# An antibody Fv against a Thermobifida KstR2 domain protein

The target was the HTH-type transcriptional repressor KstR2 C-terminal domain-containing protein from Thermobifida.

Target sequence: MPDRIGDNVEEHLHEVAVDVVVRTLVEPEEVAEHDRRRYRALFHALIEHGQRTGVFASRVSGDLVADFYLGSVRSLGVWCRPEAEDAPASIGQHYARRLLEGLRADAVGAR

Starting Fv, numbered sequentially along each chain: VH: QVQLQESGPGLVAPSQSLSITCTVSGFSLTSDVVNWVRQPPGKGLEWLGMININGQTNYNSALKSRLSISKDNSKSQVFLKMNSLHTDDTARYYCARLLSSGFDYWGQGTTVTVSS VL: DIVLTQSPASLSASVGETVTITCRASGNINDFLAWYQQKQGKSPQLLVYYASNLADGVPSRFSGSGSGTQYSLKINSLQPDDFGSYYCQHGFSLPYTFGGGTKLEIK

Backbone model:
Amino acid sequence: MPDRIGDNVEEHLHEVAVDVVVRTLVEPEEVAEHDRRRYRALFHALIEHGQRTGVFASRVSGDLVADFYLGSVRSLGVWCRPEAEDAPASIGQHYARRLLEGLRADAVGAR
Amino acid sequence: QVQLQESGPGLVAPSQSLSITCTVSGFSLTSDVVNWVRQPPGKGLEWLGMININGQTNYNSALKSRLSISKDNSKSQVFLKMNSLHTDDTARYYCARLLSSGFDYWGQGTTVTVSS
Amino acid sequence: DIVLTQSPASLSASVGETVTITCRASGNINDFLAWYQQKQGKSPQLLVYYASNLADGVPSRFSGSGSGTQYSLKINSLQPDDFGSYYCQHGFSLPYTFGGGTKLEIK
Repeated sequence: MPDRIGDNVEEHLHEVAVDVVVRTLVEPEEVAEHDRRRYRALFHALIEHGQRTGVFASRVSGDLVADFYLGSVRSLGVWCRPEAEDAPASIGQHYARRLLEGLRADAVGAR
Repeated sequence: QVQLQESGPGLVAPSQSLSITCTVSGFSLTSDVVNWVRQPPGKGLEWLGMININGQTNYNSALKSRLSISKDNSKSQVFLKMNSLHTDDTARYYCARLLSSGFDYWGQGTTVTVSS
Repeated sequence: DIVLTQSPASLSASVGETVTITCRASGNINDFLAWYQQKQGKSPQLLVYYASNLADGVPSRFSGSGSGTQYSLKINSLQPDDFGSYYCQHGFSLPYTFGGGTKLEIK
């Protein structure tokens, strides 16, 4: 059965959001910056896709949301030094969850 | 079980309006997005627009001034209206369900001929 | 608007051959590309979405690949049932657009 459009875009965005955090925390800064730049267009496209379908709220442009997230991830790379081997993925999961929760807030129409 | 089916007028005179109904089953219009695509005889495919789970629409900008898409969630129907028809609007019109970056289920299409 | 250029426009091949159809985008579409098969008189059927994911029920002899602006659909071991038209389509930005199509004829 083809899955609901919302589940696909949310799952995809979640995976990409986690991955960019992990790469930022694990790779040398020059490589991590390259990865963040490469992911920027993908983030914009996924967020805007979700906004077009109605799965994500659209009161703020997808460009702004994507750049806000990637800026916060870049800041992690400056100061965050995770100690546990699985900490980058755990941090990525937390960051991705906040992004998706913020995007879903107005999609339900219960506001 | 996912099905989409278009119903339209067949023959329409130039300058008149076109109305097509897409009836869907096997999914809810509150969970999935329906798109409209047309194909002139012997030619390629052109995206017309979509209506999302919240009833918001997006249109192909080349046709936006003449297009209107709406839906009735309780009847599982999506409606396409196009005003000021030209003979160039002769095409097979499809509704299709959005999956990620493509359309996974299509209706059989309905042919609309614009002719005097 | 992002323009998709398919090549070749038409192609003849024998059963058992491997063919490749290409789709070039006028700007980066970040793998937001789908491939369709359309048999004469029928609706398009989704083959590939997100550049390389096979749609449900599509035989594994079909595969999609590419990134950025260059994408391909490969059909291994061509079967008689594979003839028809093939279209690429992007879902990266509005409007969604389709390639001009490739007509595959079986010798």

All structures and outcomes described here were predicted by computation at the binding interface, and none was measured.

## Target H12 and the second CDRs

The first candidate swapped Y to Q at light-chain position 50, in CDR-L2, where the tyrosine had packed against target H12 and hydrogen-bonded to it. When this swap was modeled, the complex was stabilized, and the candidate became the parent sequence. Q50 still lay against H12, so a slimmer polar side chain apparently suited this histidine.

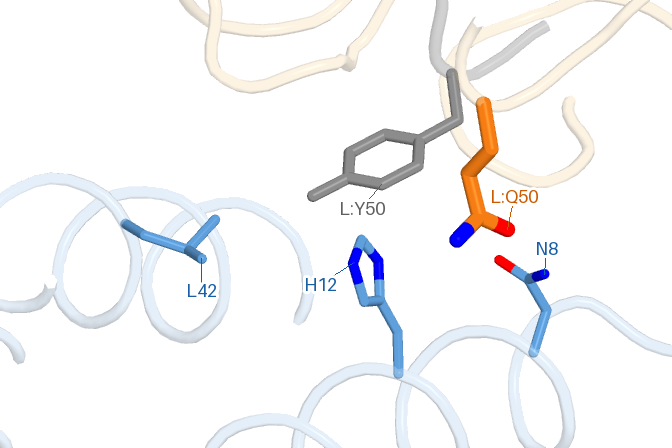
Light-chain Y to Q at position 50 near target N8, H12 and L42, with the old side chain gray, the new one orange and target residues blue. Here and below, any dashes link polar atoms that lie close in one sampled model; the text goes by what most predictions agree on, which may be fewer bonds.

The next candidate combined Q to N at heavy-chain position 56, a CDR-H2 site without steady target contact, with Q to Y at light-chain position 50, beside H12. Once both were introduced, the Fv became a far weaker predicted binder, and the parent sequence was kept. No reliable pose emerged. Y50 had docked in the starting design, so its return alone seemed an unlikely cause, yet the contacts revealed no role for Q56.

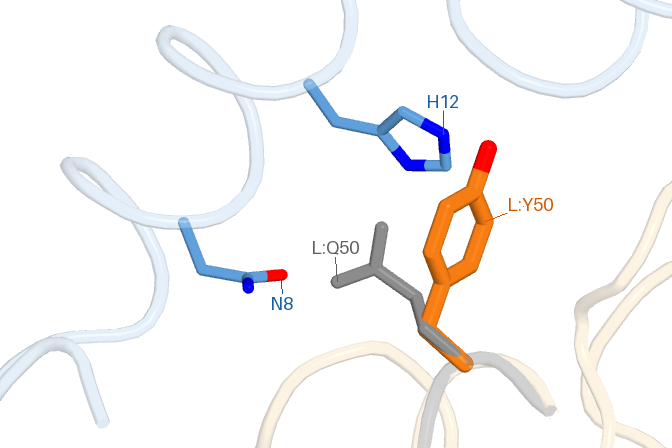
Light-chain Q to Y at position 50, overlaid on the parent pose near target N8 and H12.

## The helix end at R52 and T53

Heavy-chain I53, in CDR-H2, formed a backbone-to-backbone hydrogen bond with target T53 and rested on G54. Under the swap of I to A at position 53, predicted binding was severely impaired, and the swap was dropped. The model could not place the Fv with confidence. Alanine has the same backbone groups, so the branched side chain may have helped to seat that bond.

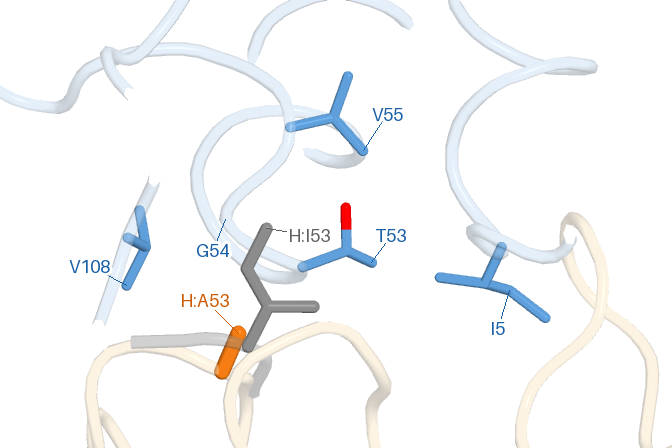
Heavy-chain I to A at position 53, with target T53, G54 and V55.

Heavy-chain M50, in the same loop, packed against target R52. With M to Q at position 50, the target was predicted to be held much more weakly, and methionine stayed. Q50 only grazed R52, although heavy-chain L99 gained contact with target D7. Arginine has a long hydrocarbon stem, which a thioether probably covered better than a polar amide could.

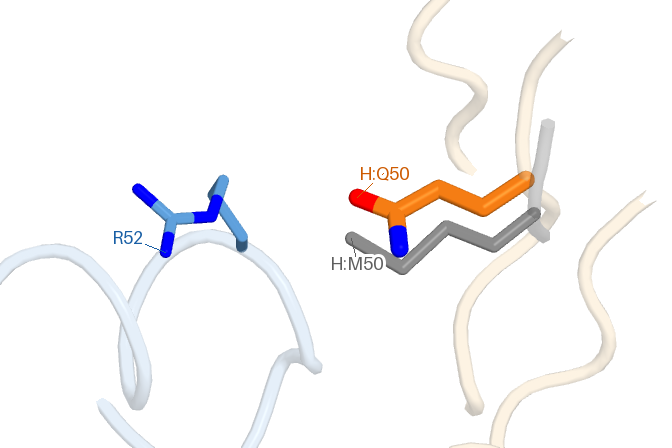
Heavy-chain M to Q at position 50, beside target R52.

In CDR-L3, light-chain L94 also lay against R52, while Y96 brushed target H49 and R52. Against the parent sequence, L to Q at position 94 together with Y to Q at position 96 was predicted to leave a much poorer binder, and both were discarded. There was no dependable pose. Loss of nonpolar surface around R52 was a plausible cause, but neither swap could be singled out.

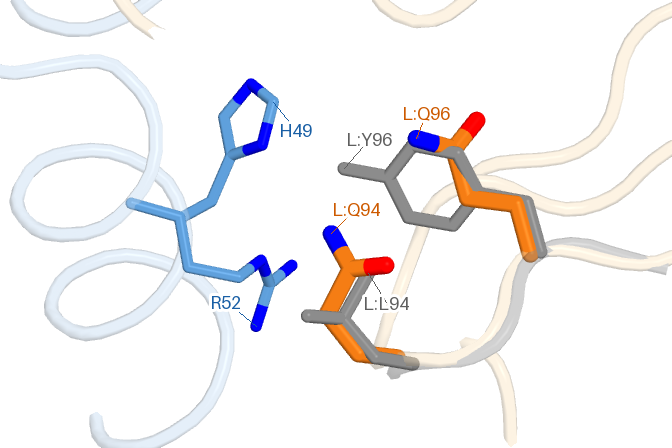
Light-chain L to Q at position 94 and Y to Q at position 96, overlaid on the parent pose near target H49 and R52.

## The helical face from L42 to T53

Light-chain F32, in CDR-L1, covered target L42, A45 and L46. For the candidate with F to L at position 32, binding was expected to be stronger than the parent's, and it became the new parent sequence. L32 packed only on L42, while heavy-chain L98 settled against target H49. The smaller hydrophobic side chain may have let neighboring loops fit the helix more closely.

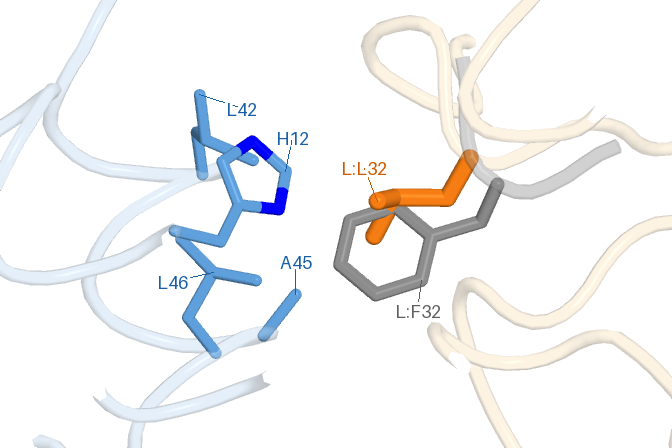
Light-chain F to L at position 32, with target L42, A45 and L46.

Two heavy-chain swaps followed together: V to Y at position 33, where the CDR-H1 valine packed on target T53, and S to T at position 101, where the CDR-H3 serine skimmed D7 and H49. When the pair was modeled, the complex was greatly destabilized, and neither was retained. The Fv found no convincing pose. A tyrosine ring could have crowded T53, though the threonine may also have contributed.

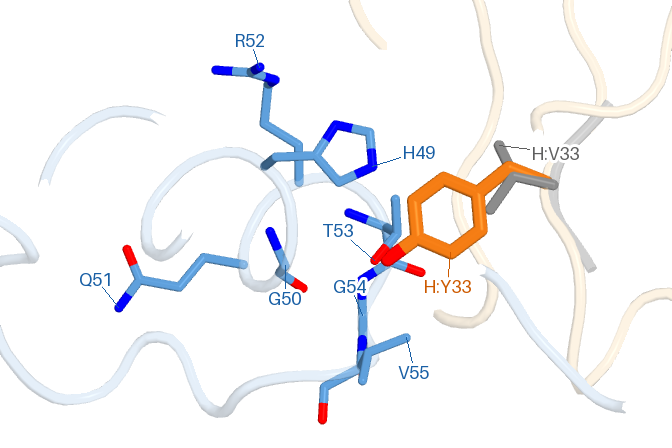
Heavy-chain V to Y at position 33, overlaid on the parent pose near target H49, R52 and T53.

## The N-terminal loop and the first CDRs

Heavy-chain D32, in CDR-H1, formed a salt bridge with R4 in the target's N-terminal loop. Once D to T at position 32 was introduced, the Fv became a weaker predicted binder, so aspartate remained. T32 made no lasting contact, and heavy-chain R97 no longer sat near R4. Relief of that like-charge encounter apparently did not repay the loss of the carboxylate.

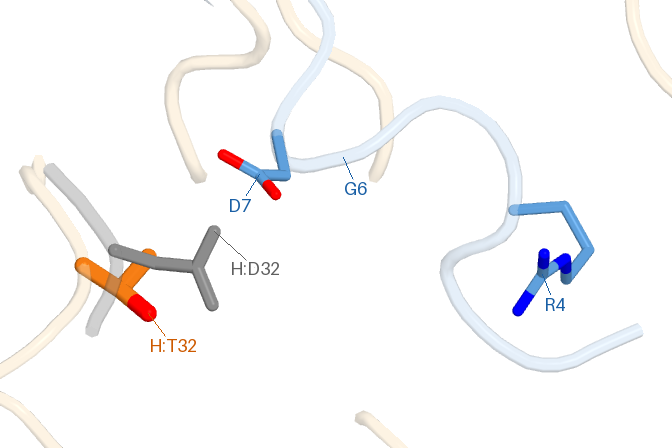
Heavy-chain D to T at position 32, with target R4, G6 and D7.

In CDR-H3, the next candidate swapped R to K at heavy-chain position 97, near the like charge of R4, and L to T at position 98, which packed on target H49. Predicted binding under these swaps was impaired, and the parent sequence stood. K97 merely brushed target I5 and G6, T98 brushed G6, D7 and H49, and the bridge from heavy-chain D32 to R4 disappeared. Looser packing and the missing bridge could both have mattered.

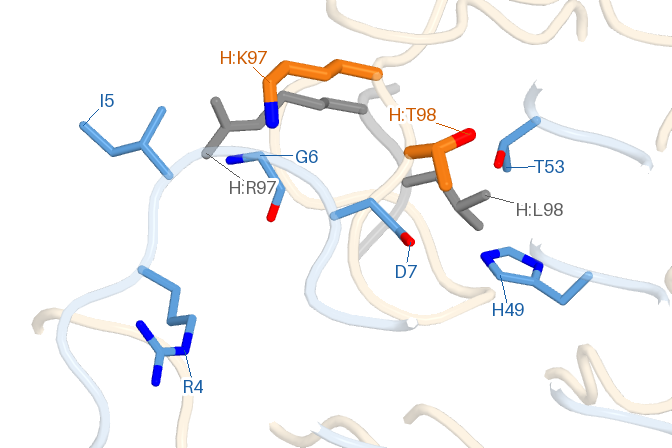
Heavy-chain R to K at position 97 and L to T at position 98, with target R4, I5, G6, D7 and H49.

Another candidate paired G to L at heavy-chain position 26, a CDR-H1 site with no steady contact, with N to T at light-chain position 30, which lay on target A41 and L42. With both adopted, the target was predicted to be held more tightly, and this became the parent sequence. T30 kept the same partners and L26 gained none, while heavy-chain D32 lost its bridge to R4 and R97 lost its like-charge encounter. Threonine's methyl group may have suited the nonpolar patch, but the gain belonged to the pair.

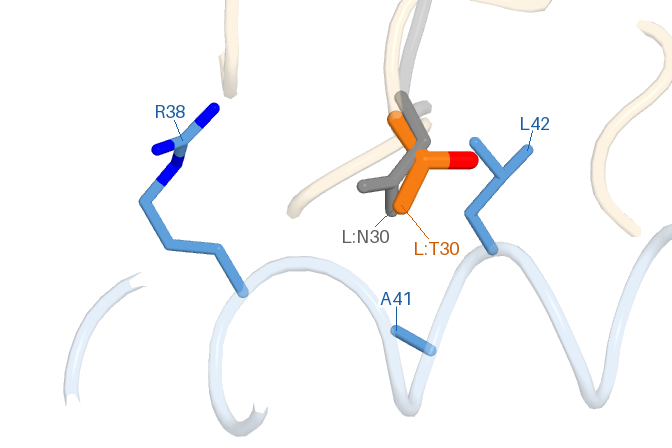
Light-chain N to T at position 30, with target R38, A41 and L42.

## CDR-H3 at D7 and N8

Heavy-chain S100 hydrogen-bonded to target N8 and made a backbone hydrogen bond with D7. Against the parent sequence, S to R at position 100 was predicted to give a far poorer binder, and it was set aside. R100 kept the D7 bond, packed on N8 and H12, and formed salt bridges with target E11 and E15. However, the N8 hydrogen bond vanished, as did the packing of heavy-chain L99 on N8. The new charge pairs seemingly could not offset a disturbed local fit.

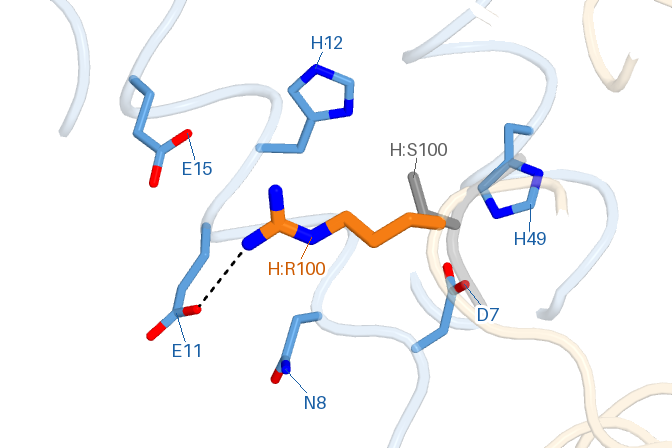
Heavy-chain S to R at position 100, with target D7, N8, E11, H12 and E15.

The same serine, bonded to D7 and N8, was next swapped from S to H at position 100. For this candidate, binding was expected to be weaker than the parent's, and serine was kept. H100 preserved both hydrogen bonds and packed on N8, yet heavy-chain L99 again lost its contact there. Together, the two substitutions suggested that bulk was unwelcome at this site.

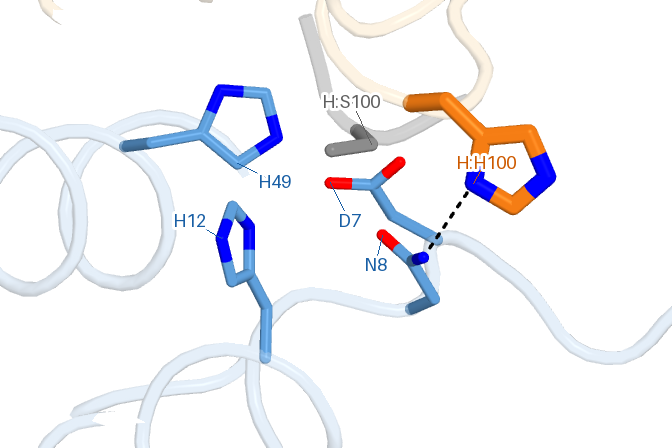
Heavy-chain S to H at position 100, with target D7, N8 and H12.

## Around R52, T53 and G54

Heavy-chain N52, in CDR-H2, hydrogen-bonded to the backbone of target R52 and packed on T53. When N to I at position 52 was modeled, the complex was strongly destabilized, and the swap was abandoned. No trustworthy pose remained. Isoleucine's side chain cannot form hydrogen bonds, so it probably left the target backbone without its partner.

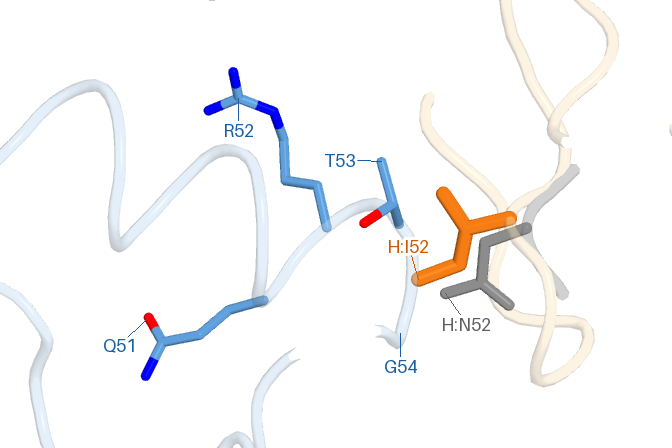
Heavy-chain N to I at position 52, overlaid on the parent pose near target R52, T53 and G54.

Light-chain L94, which packed on R52, was then changed alone, from L to D at position 94. Once this was introduced, the Fv became a weaker predicted binder, and leucine stayed. D94 hardly reached R52 and formed no salt bridge, while heavy-chain L99 shifted from target N8 to G6. Nonpolar contact appeared to serve this arginine better than a short side chain of opposite charge.

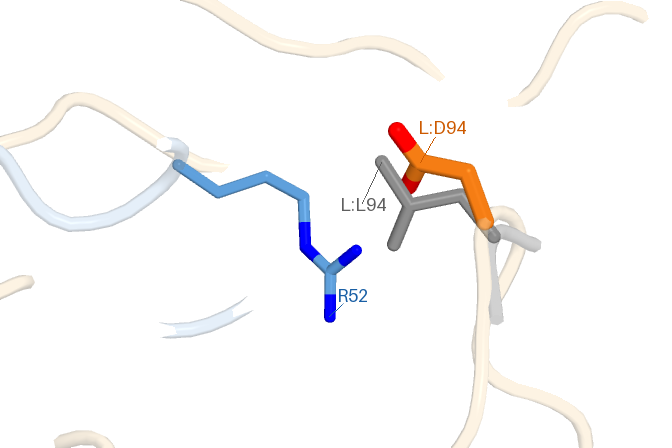
Light-chain L to D at position 94, beside target R52.

Heavy-chain I53 still rested on target G54 and paired its backbone with T53. Under I to G at position 53, predicted binding was impaired, and the parent sequence was retained. G53 made only glancing contact with T53, without the backbone bond, and heavy-chain L99 again moved from N8 to G6. Both truncations pointed to a need for side-chain support, though the contacts did not explain why alanine had fared worse than glycine.

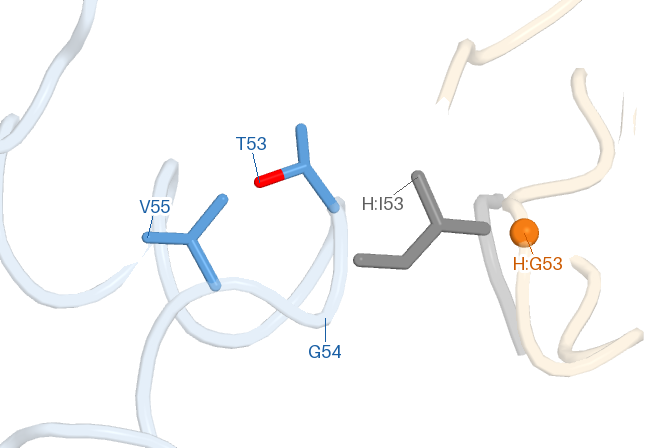
Heavy-chain I to G at position 53, with target T53, G54 and V55.

Heavy-chain N58, in CDR-H2, lay just within reach of target R52. With N to H at position 58, the target was predicted to be held about equally tightly, and the swap was not carried forward. H58 packed on R52 and hydrogen-bonded to its backbone. Perhaps these contacts added little because that residue was already well engaged.

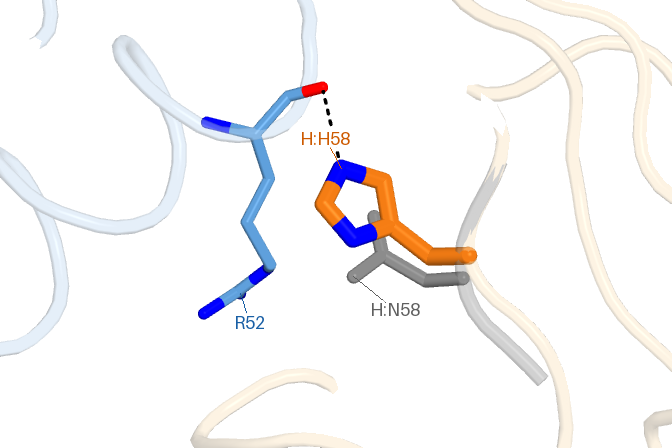
Heavy-chain N to H at position 58, beside target R52.

## The light-chain rim

Light-chain G91, in CDR-L3, touched target R52 only lightly. Against the parent sequence, G to P at position 91 was predicted to leave a poorer binder, so glycine remained. The pose shifted and P91 grazed H49. On the heavy chain, D32 regained its bridge to R4, R97 again neared that arginine, S100 packed on V9, and L99 left N8. Light-chain F92 lost its packing on target A45. Proline's constrained backbone may have reshaped the loop.

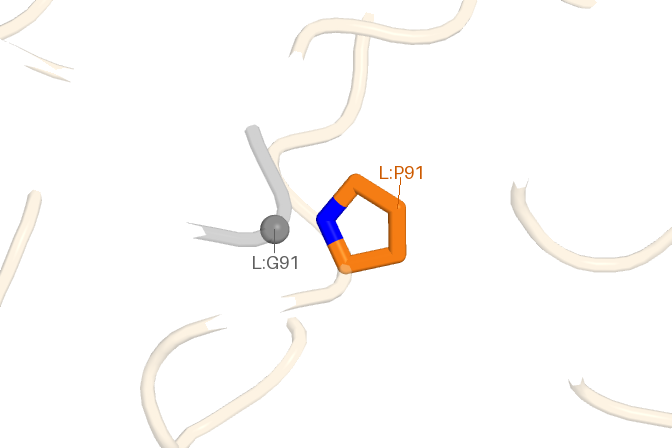
Light-chain G to P at position 91, with no target residue near enough to be drawn.

Light-chain Y49, a framework residue, made marginal contact with target N8. For the candidate with Y to T at position 49, binding was expected to be on par with the parent's, which was kept. T49 had no steady contact, while heavy-chain S31 gained a hydrogen bond to R4 and L99 packed on D3. The tyrosine apparently contributed little.

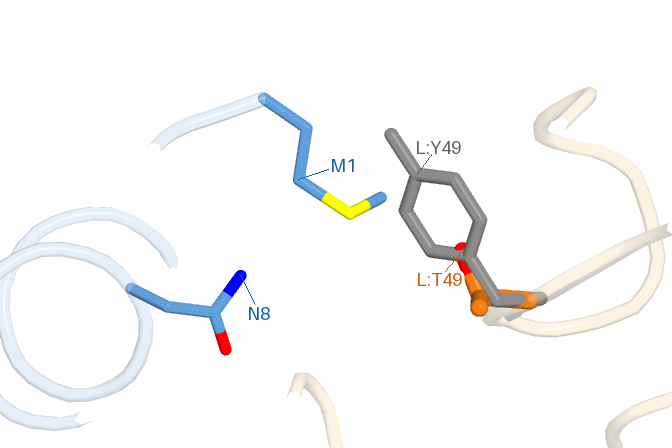
Light-chain Y to T at position 49, with target M1 and N8.

## What the target wants from a binder

The best design overall carried light-chain N to T at position 30, F to L at position 32 and Y to Q at position 50, plus heavy-chain G to L at position 26. It ranked far above the start in predicted binding, with a confidently modeled interface.

Final sequence: VH: QVQLQESGPGLVAPSQSLSITCTVSLFSLTSDVVNWVRQPPGKGLEWLGMININGQTNYNSALKSRLSISKDNSKSQVFLKMNSLHTDDTARYYCARLLSSGFDYWGQGTTVTVSS VL: DIVLTQSPASLSASVGETVTITCRASGNITDLLAWYQQKQGKSPQLLVYQASNLADGVPSRFSGSGSGTQYSLKINSLQPDDFGSYYCQHGFSLPYTFGGGTKLEIK

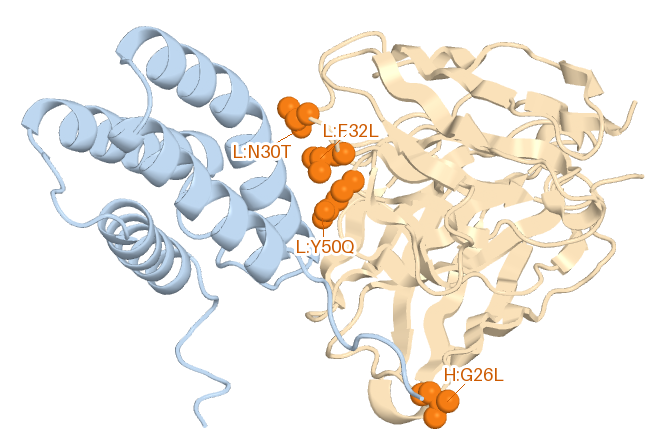
The final complex, with the target pale blue, the binder pale orange and side chains that differ from the start as orange spheres.

Around target R52 to G54, the predictions favored nonpolar packing from heavy-chain M50 and I53 and light-chain L94, with the amide of heavy-chain N52 bonded to the target backbone. Heavy-chain V33 on T53 and L98 on H49 completed this region, though each was changed only in a pair.

At the N-terminal loop, they favored a small polar residue at heavy-chain position 100 and aspartate at heavy-chain position 32. In the final model, that aspartate bonded to the G6 backbone, while heavy-chain R97 bonded to the R4 backbone, L99 packed on R4 and N8, and Y105 bonded to D3.

On the light chain, they favored leucine over phenylalanine at position 32 against L42, with T30 and F92 covering the neighboring helix surface. Glutamine at position 50 was preferred to tyrosine, and in the final model it both packed on H12 and hydrogen-bonded to it.

The predictions argued against polar replacements for the nonpolar side chains around target R52, a nonpolar residue at heavy-chain position 52, truncation at heavy-chain position 53, bulk at heavy-chain position 100 and proline at light-chain position 91. Added salt bridges or hydrogen bonds were no guarantee of stronger predicted binding.